# Designing a minibinder against a Pseudomonas HIT domain-containing protein

The most distinctive residue of this site is a tryptophan on a target loop, with arginines on one side and a hydrophobic stretch of helix on the other. The target is a HIT domain-containing protein from Pseudomonas. The 86-residue starting minibinder covers this patch with two helices and also pairs a short strand with the target's N-terminal strand.

Target sequence: MRIVVRAMKKCNVCQELHSATIEGCDPRYQALVDSRQNIIHESPDFVVLPSLGPLNDSHVMIVPKAHINNFSVIPDAKLVQVRMIAQALSSYVELRHGKSLVFFESGAGVRSNHSGGCIVHAHIHCVYEHEEFERRLFQEIDFQESGLSWYNGADGDLGYVWYKSGKGKAVLCNNPQLPSQFLRYVYSMSAGDIRFWNWRRHNNIEGVLKVVECYKGFQKYIETSQSIPE

Starting binder: MVKLKDLPPSLRAILLARLRKAPRFFKAEIGSREPTKEEEKQFLDLIADTAEDFINANRDEIFSDDDDDLFELDEDDLEEIYNFPQ

Here is the predicted structure of the unmutated complex.
């Protein structure tokens, strides 16, 4: 048995943000991107998008509009938007679906980028909280608290894993030396559904459409409620 | 085709360091039972995706103009990765 891979590189997030043609994409999803119906929410500097190969119908990503490697290099004044979006997502899902969310980032380090080309577009995953996922993740990764601003102590050059439950403190581990897509893999193994965690091999466009439907009322919700909780 | 043994030693060490948690996690999840065919496939896909990201990040150091841009982990490589001491 052997593994053979080919060197290729694409930034799917940039393609989605710019309504570009996404190579190998299901035409139904390309139509959604072309019409910007994949945009669940947009702030001045960030968007909320469904994940390709979603882990379940809650799975969205918070992504910067600018092509940036990881969230730790974003000024705190802009990160306020991210924290407000995350809070609004948590409140909406609790209200609408009776469930809690967790957030995590596999922050790409810039140290390995010798050519200065596009490697990874920063994204924070948001999915339903799962007790077994959290337990396993903390067994595999030696986390440290990363403060109320979320990214204290982050090494943006080496990369990191960052995690926060809705009620928990933000935690981070620098340079964890992990396989690609490891957190998605661990989540799927924990939830007992390994069919669709690998977005490169299974886009699961039907699942993406369910995510869009799951957050259908979110834009109206955030517009009416976000000015009140302060 | 470039093989694991053809990598510069420093790059090979980095790739292997990234791969090491996958077999540990998989073994802990499977325990003493036989993995299903789907579980085995998903594990190998995780290894393949990690290798793919690695060769893309280090393309210029791994491939020459005459290369077909292919990288291989053979059965002996996968056994070494799977059995690496914790």
């Amino acid at each position: 048995m052997r593994i053979v891979v080919r060197a290729m590189k694409k930034c799917n997030v940039c393609q989605e943000l710019h309504s570009a043609t996404i190579e190998g994409c299901d035409p139904r999803y390309q139509a959604l991107v072309d019409s910007r119906q994949n945009i669940i929410h947009e702030s001045p500097d960030f968007v909320v998008l469904p994940s390709l190969g979603p882990l379940n119908d809650s799975h969205v990503m918070i992504v910067p509009k600018a092509h940036i490697n990881n969230f730790s290099v974003i000024p705190d004044a802009k990160l306020v938007q991210v924290r407000m979006i995350a809070q609004a997502l948590s409140s909406y899902v609790e209200l609408r679906h009776g469930k809690s969310l967790v957030f995590f980032e596999s922050g790409a380090g810039v140290r390995s980028n010798h050519s200065g080309g596009c490697i990874v577009h920063a994204h924070i995953h948001c999915v339903y909280e799962h007790e077994e996922f959290e337990r396993r993740l903390f067994q595999e990764i030696d986390f440290q608290e990363s403060g109320l601003s979320w990214y204290n102590g982050a090494d943006g050059d080496l990369g990191y894993v960052w995690y926060k439950s809705g009620k928990g403190k933000a935690v981070l581990c620098n340079n964890p030396q992990l396989p690609s897509q490891f957190l998605r893999y661990v989540y799927s193994m924990s939830a007992g559904d390994i069919r669709f965690w690998n977005w490169r091999r299974h886009n699961n466009i039907e699942g993406v459409l369910k995510v869009v439907e799951c957050y259908k009322g979110f834009q109206k919700y955030i517009e009416t409620s976000q000015s009140i909780p302060e | 085709m470039v093989k694991l043994k053809d990598l510069p030693p420093s790059l090979r060490a980095i790739l292997l360091a990234r791969l090491r948690k996958a077999p540990r996690f998989f073994k802990a999840e499977i325990g003493s039972r036989e993995p299903t065919k789907e579980e085995e496939k998903q594990f190998l896909d995780l290894i393949a995706d990690t290798a793919e990201d690695f060769i893309n990040a280090n393309r210029d150091e791994i491939f020459s103009d005459d290369d077909d841009d292919l990288f291989e982990l053979d059965e002996d490589d996968l056994e070494e990765i799977y059995n690496f001491p914790q």

All structures and binding effects here are computed, not measured. Each variant makes one substitution in the incumbent, meaning the best design so far.

## Along the target's N-terminal strand

The first variant is L to D at position 70, in the binder's strand, where leucine lies against target V4 and R6. Here's the takeaway: predicted binding holds steady. Aspartate still touches V4 and forms a salt bridge with R6, while binder D68 loses its backbone hydrogen bond to that arginine. The gains and losses may cancel, and L70 stays.

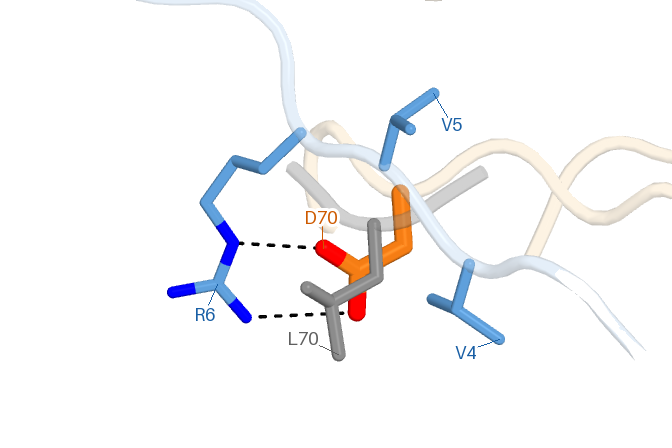
L to D at binder position 70 beside target V4, V5 and R6, with the old side chain gray, the new one orange and target residues blue. Throughout, dashed lines are the polar contacts of just the one model drawn; the description keeps to bonds found in a majority of the models.

Next is L to M at position 44, in the binder's second helix, where leucine contacts target M1 and I3. My guess from the modelling is that this leaves binding unchanged. Methionine reaches the same residues, so either hydrophobic side chain seems adequate. The incumbent keeps leucine.

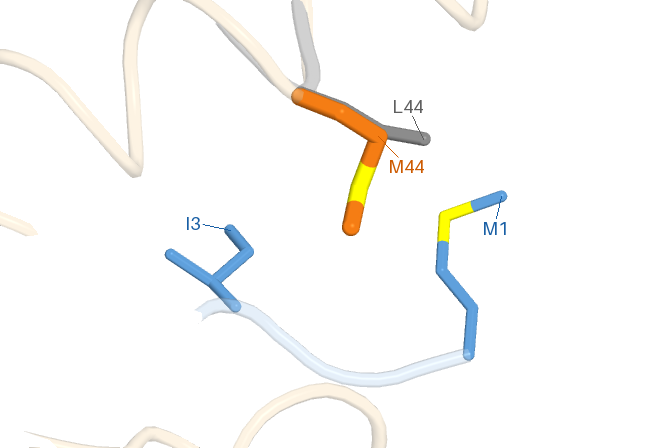
L to M at binder position 44, with target M1 and I3.

D to W at position 68 alters a binder loop residue whose backbone hydrogen-bonds to target R6. With tryptophan in place, the binder is predicted to match the incumbent. The bond survives and the ring finds no partner, which fits a position that works through its main chain. D68 stays.

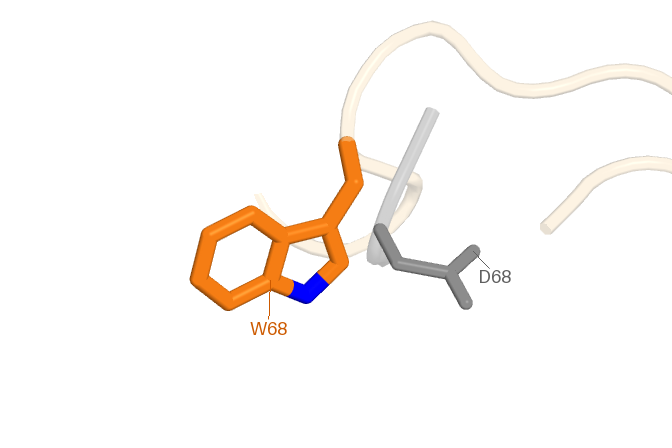
D to W at binder position 68, with no target residue near enough to draw.

## The arginine-rich loop and its surroundings

Now take D to E at position 49, in the binder's second helix. Aspartate hydrogen-bonds to target Q181 and N198 and forms salt bridges with R200 and R201. The takeaway here is that predicted binding improves greatly, and this variant becomes the incumbent.

Glutamate keeps those partners and also rests against target Q181, while binder E52 gains a salt bridge to target R201. Position 49 gives up its backbone hydrogen bond to target R200, and binder Q42 loses some contact with target I194 and W197. The charge is the same, so the likely benefit is reach: an extra methylene may seat the carboxylate more comfortably among these polar and basic groups.

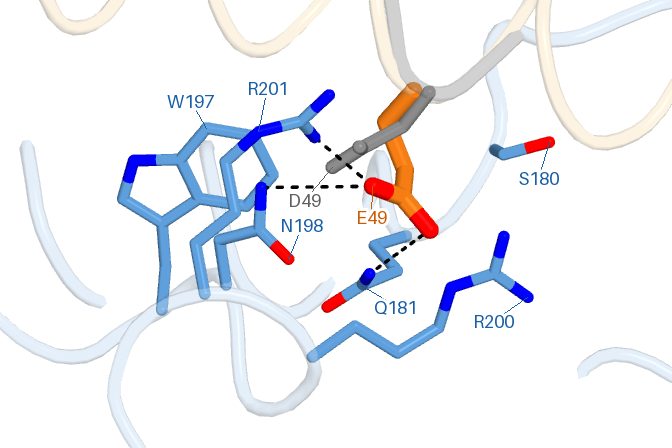
D to E at binder position 49, with target Q181, N198, R200 and R201.

Farther along that helix comes N to S at position 56. Asparagine touches target A7 and hydrogen-bonds to the backbone of M8. My reading of the prediction is that binding is unchanged. Serine preserves the bond and contacts target M8 and I119 in place of A7, so a smaller polar group can apparently do the job. N56 stays.

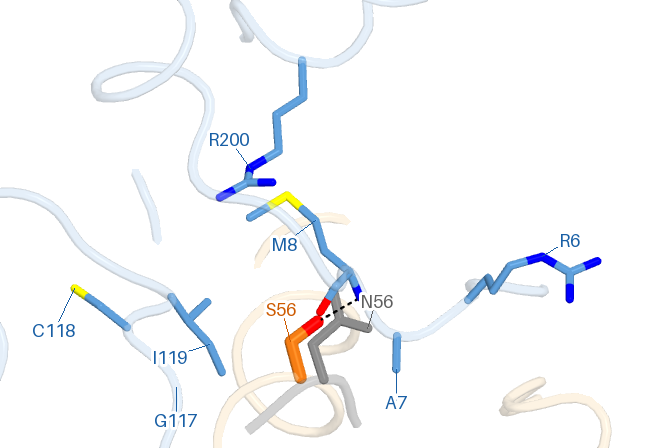
N to S at binder position 56, with target residues including A7, M8 and I119.

In the binder's first helix, A to N at position 17 replaces a residue that only grazes target Q177. With asparagine in place, the binder is expected to match the incumbent. The contact remains marginal, suggesting that the amide has little to engage, and alanine is retained.

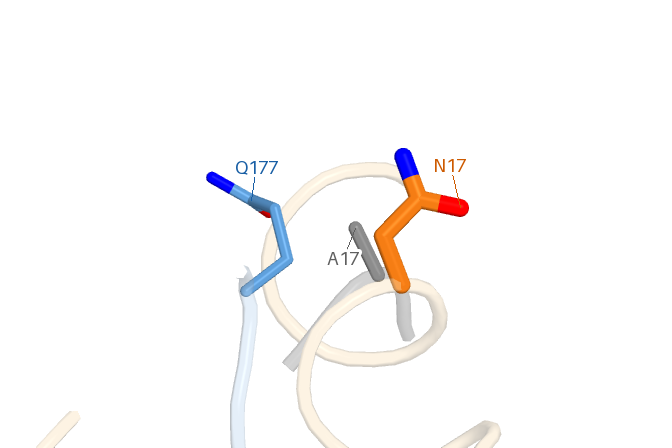
A to N at binder position 17, near target Q177.

Q to I at position 42 returns to the binder's second helix, where glutamine leans on target I194 and hydrogen-bonds to W197. Here's the takeaway: predicted binding deteriorates, so Q42 stays. Isoleucine contacts target Y185 and W197 but loses I194 and the hydrogen bond, and contacts shift along the binder's first helix. Tryptophan has a ring NH that can donate a hydrogen bond, and added hydrocarbon probably does not make up for removing its partner.

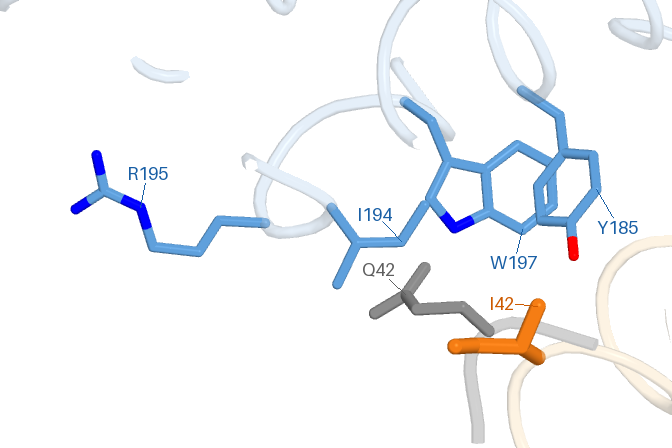
Q to I at binder position 42, with target Y185, I194, R195 and W197.

## The acidic edge and the paired strands

R to H at position 24, in the binder's first helix, replaces an arginine that forms a salt bridge with target E140. Going by the prediction, my guess is that binding is unchanged. Histidine makes no lasting target contact, so the bridge seems to contribute little, as is common for ion pairs exposed to water. R24 remains.

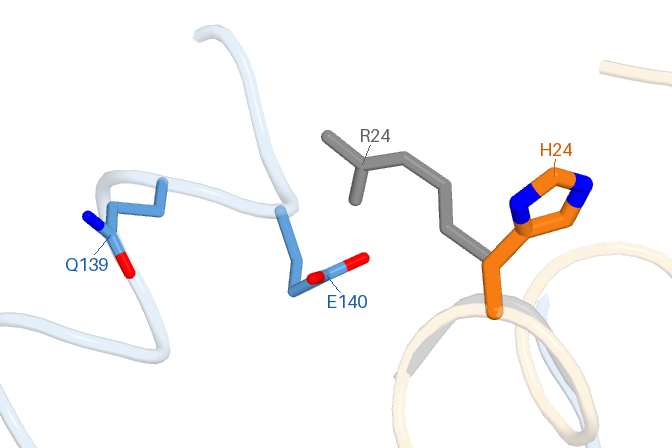
R to H at binder position 24, with target Q139 and E140.

Back on the binder's strand, L to F at position 70 replaces the leucine lying against target V4 and R6. With phenylalanine in place, predicted binding matches the incumbent's. The ring touches the same residues, though binder D68 again loses its backbone bond to target R6. Leucine, aspartate and phenylalanine all fare alike, suggesting a permissive position. Leucine stays.

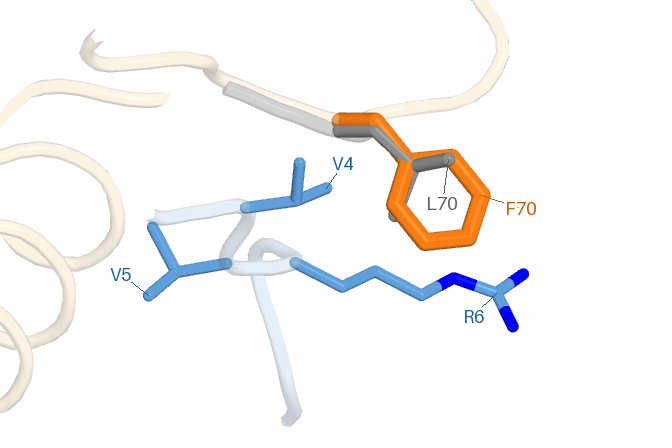
L to F at binder position 70, with target V4, V5 and R6.

Next door is F to Q at position 71. The binder's phenylalanine rests on target V5, and their backbones are hydrogen-bonded. The takeaway is that computed binding holds steady. Glutamine pairs its backbone with target I3 instead. Binder L73 picks up target M1, while binder I47 and I55 lose some packing along the target's N-terminal segment. The strands may be able to settle in more than one arrangement. F71 is retained.

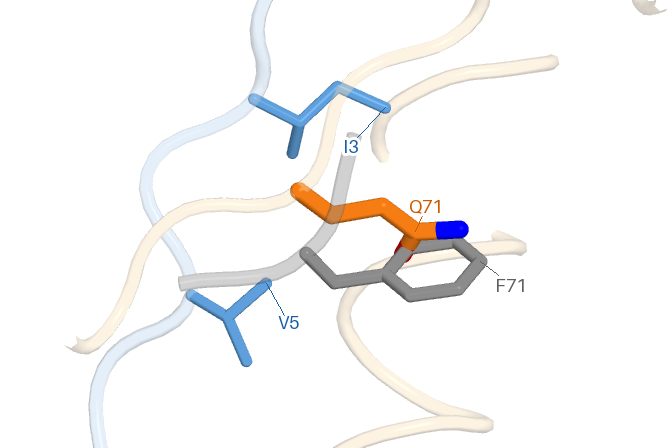
F to Q at binder position 71, with target I3 and V5.

## The target's hydrophobic helix

F to L at position 26 changes a residue in the binder's first helix that only brushes target Y185. My guess from the modelling is that this weakens binding severely, and F26 stays.

Leucine also just brushes Y185, so direct contacts do not explain the result. Nearby, binder F25 loses its contact with target Y185, and binder K21 moves its hydrogen bond from the backbone of target E140 to that of P176. Perhaps the F26 ring supports the binder's own packing and holds the helix in position.

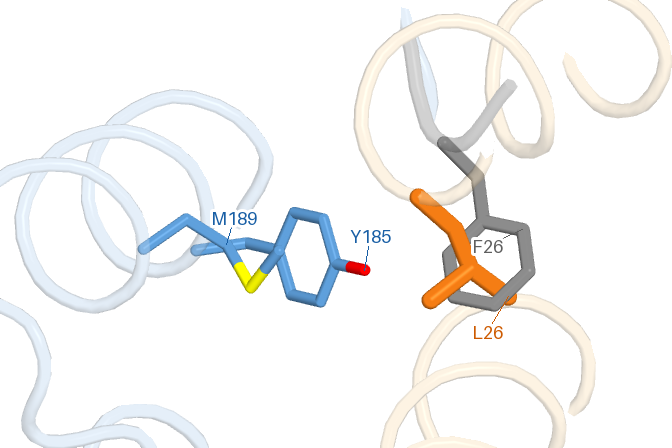
F to L at binder position 26, with target Y185 and M189.

A turn along that helix is E to M at position 29. Glutamate forms a salt bridge with target R136 and touches M189. With methionine in place, the binder is predicted to outperform the incumbent, so M29 is carried forward alongside E49.

Methionine keeps the M189 contact without the salt bridge. Binder Q42 now also reaches target M189 and binder E38 meets target R195, although binder R18 loses its hydrogen bonds to target L178 and S180. A flexible, nonpolar side chain probably suits this hydrophobic patch better than a carboxylate, which is costly to strip of water.

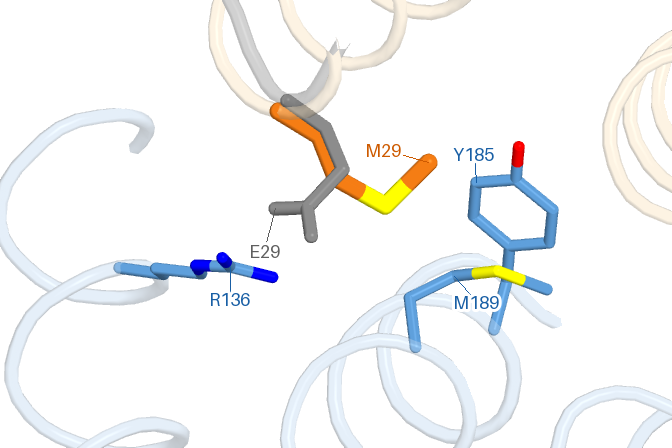
E to M at binder position 29, with target R136, Y185 and M189.

L to I at position 46 sits in the binder's second helix, where leucine nestles among target P179, Y185 and W197. Here's the takeaway: predicted binding deteriorates sharply, and L46 stays.

Isoleucine touches all of those and adds target F182, so the list of neighbours alone does not explain the drop. Among other shifts, binder Q42 loses target M189 and binder E49 loses its packing against target R200. Isoleucine branches closer to the backbone and favors helices less than leucine, which may disturb the fit of this whole stretch.

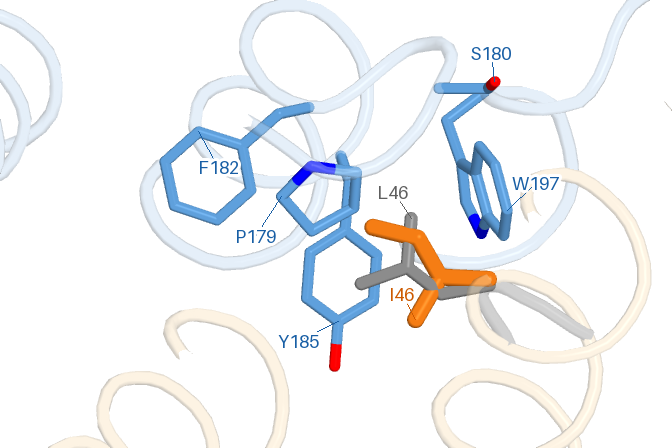
L to I at binder position 46, with target P179, F182, Y185 and W197.

## Around the target's N-terminus

D to S at position 74 affects a binder loop residue in glancing contact with target M1 and R2. My reading of the prediction is that binding is unchanged. Serine only skims R2, so the position is probably too peripheral for this substitution to matter. D74 stays.

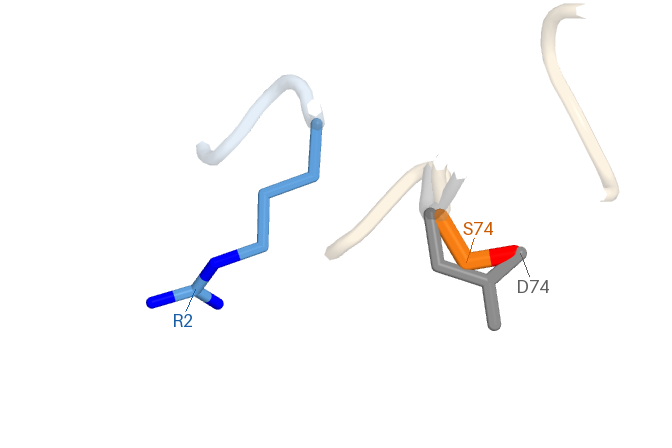
D to S at binder position 74, near target R2.

L to M at position 44 comes up again, now in the binder carrying E49 and M29, where leucine touches only target M1. With methionine in place, the binder is predicted to match the incumbent. Methionine adds target I3, binder R18 regains its hydrogen bonds, and binder D69 forms a salt bridge with target K9. These additions apparently bring little net benefit, and leucine is retained.

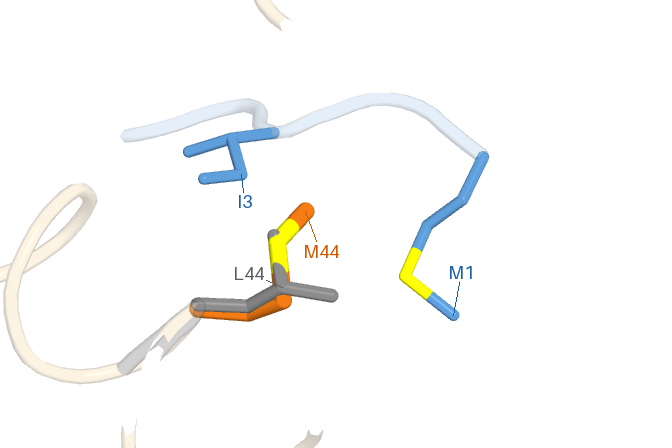
L to M at binder position 44, beside target M1 and I3.

N to S at position 56 also recurs in this background, where asparagine touches target A7 and M8 and hydrogen-bonds to the M8 backbone. The takeaway is that expected binding holds steady. Serine keeps its interactions with M8, which binder E52 now also touches, while binder positions 56 and 63 lose target A7. As before, preserving the hydrogen bond may be enough. N56 stays.

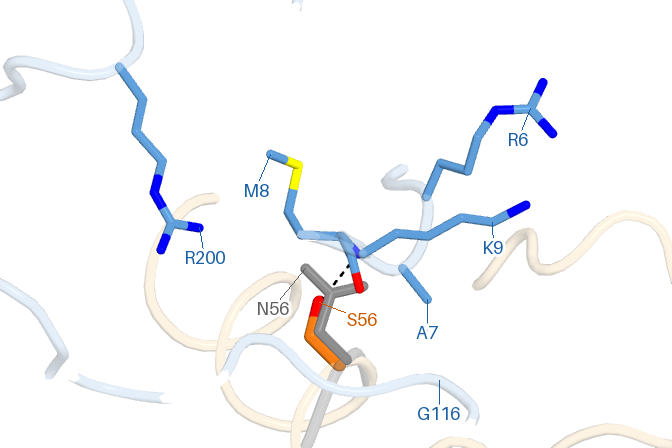
N to S at binder position 56, with target residues including A7, M8 and K9.

## The whole interface

The best design combines D to E at position 49 with E to M at position 29. It is predicted to bind far better than the starting binder, and its interface is modelled with confidence.

Final binder: MVKLKDLPPSLRAILLARLRKAPRFFKAMIGSREPTKEEEKQFLDLIAETAEDFINANRDEIFSDDDDDLFELDEDDLEEIYNFPQ

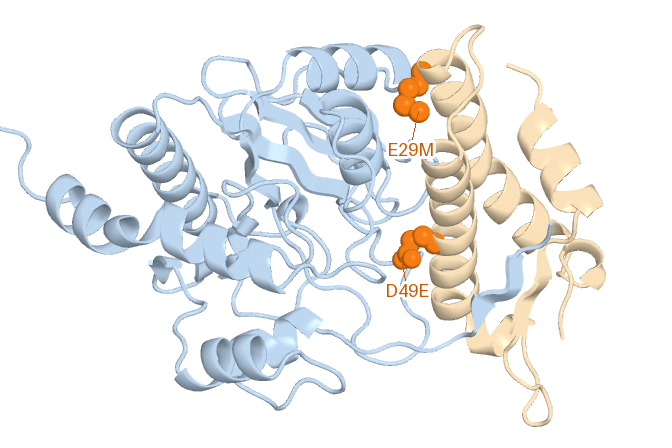
The final complex, with the target pale blue, the binder pale orange and the side chains that differ from the start as orange spheres.

The predictions favor a second helix with glutamate at binder position 49, reaching target Q181, N198, R200 and R201. On the same helix they favor leucine at 46, against target P179, Y185 and W197, and a hydrogen-bonding glutamine at 42, facing W197. On the binder's first helix, they favor nonpolar methionine at 29 beside target M189, and phenylalanine at 26, possibly as structural support. Binder F25 spreads across the hydrophobic patch, but no variant tests it.

The binder's strand and the edges of the interface look more forgiving: the substitutions tried at positions 17, 24, 44, 56, 68, 70, 71 and 74 leave predicted binding about the same. The predictions argue against isoleucine at 42 or 46, leucine at 26, and a return to aspartate at 49 or glutamate at 29. The largest computed effects all come from conservative-looking substitutions, so near the target's tryptophan and hydrophobic helix, pay close attention to side-chain length and shape.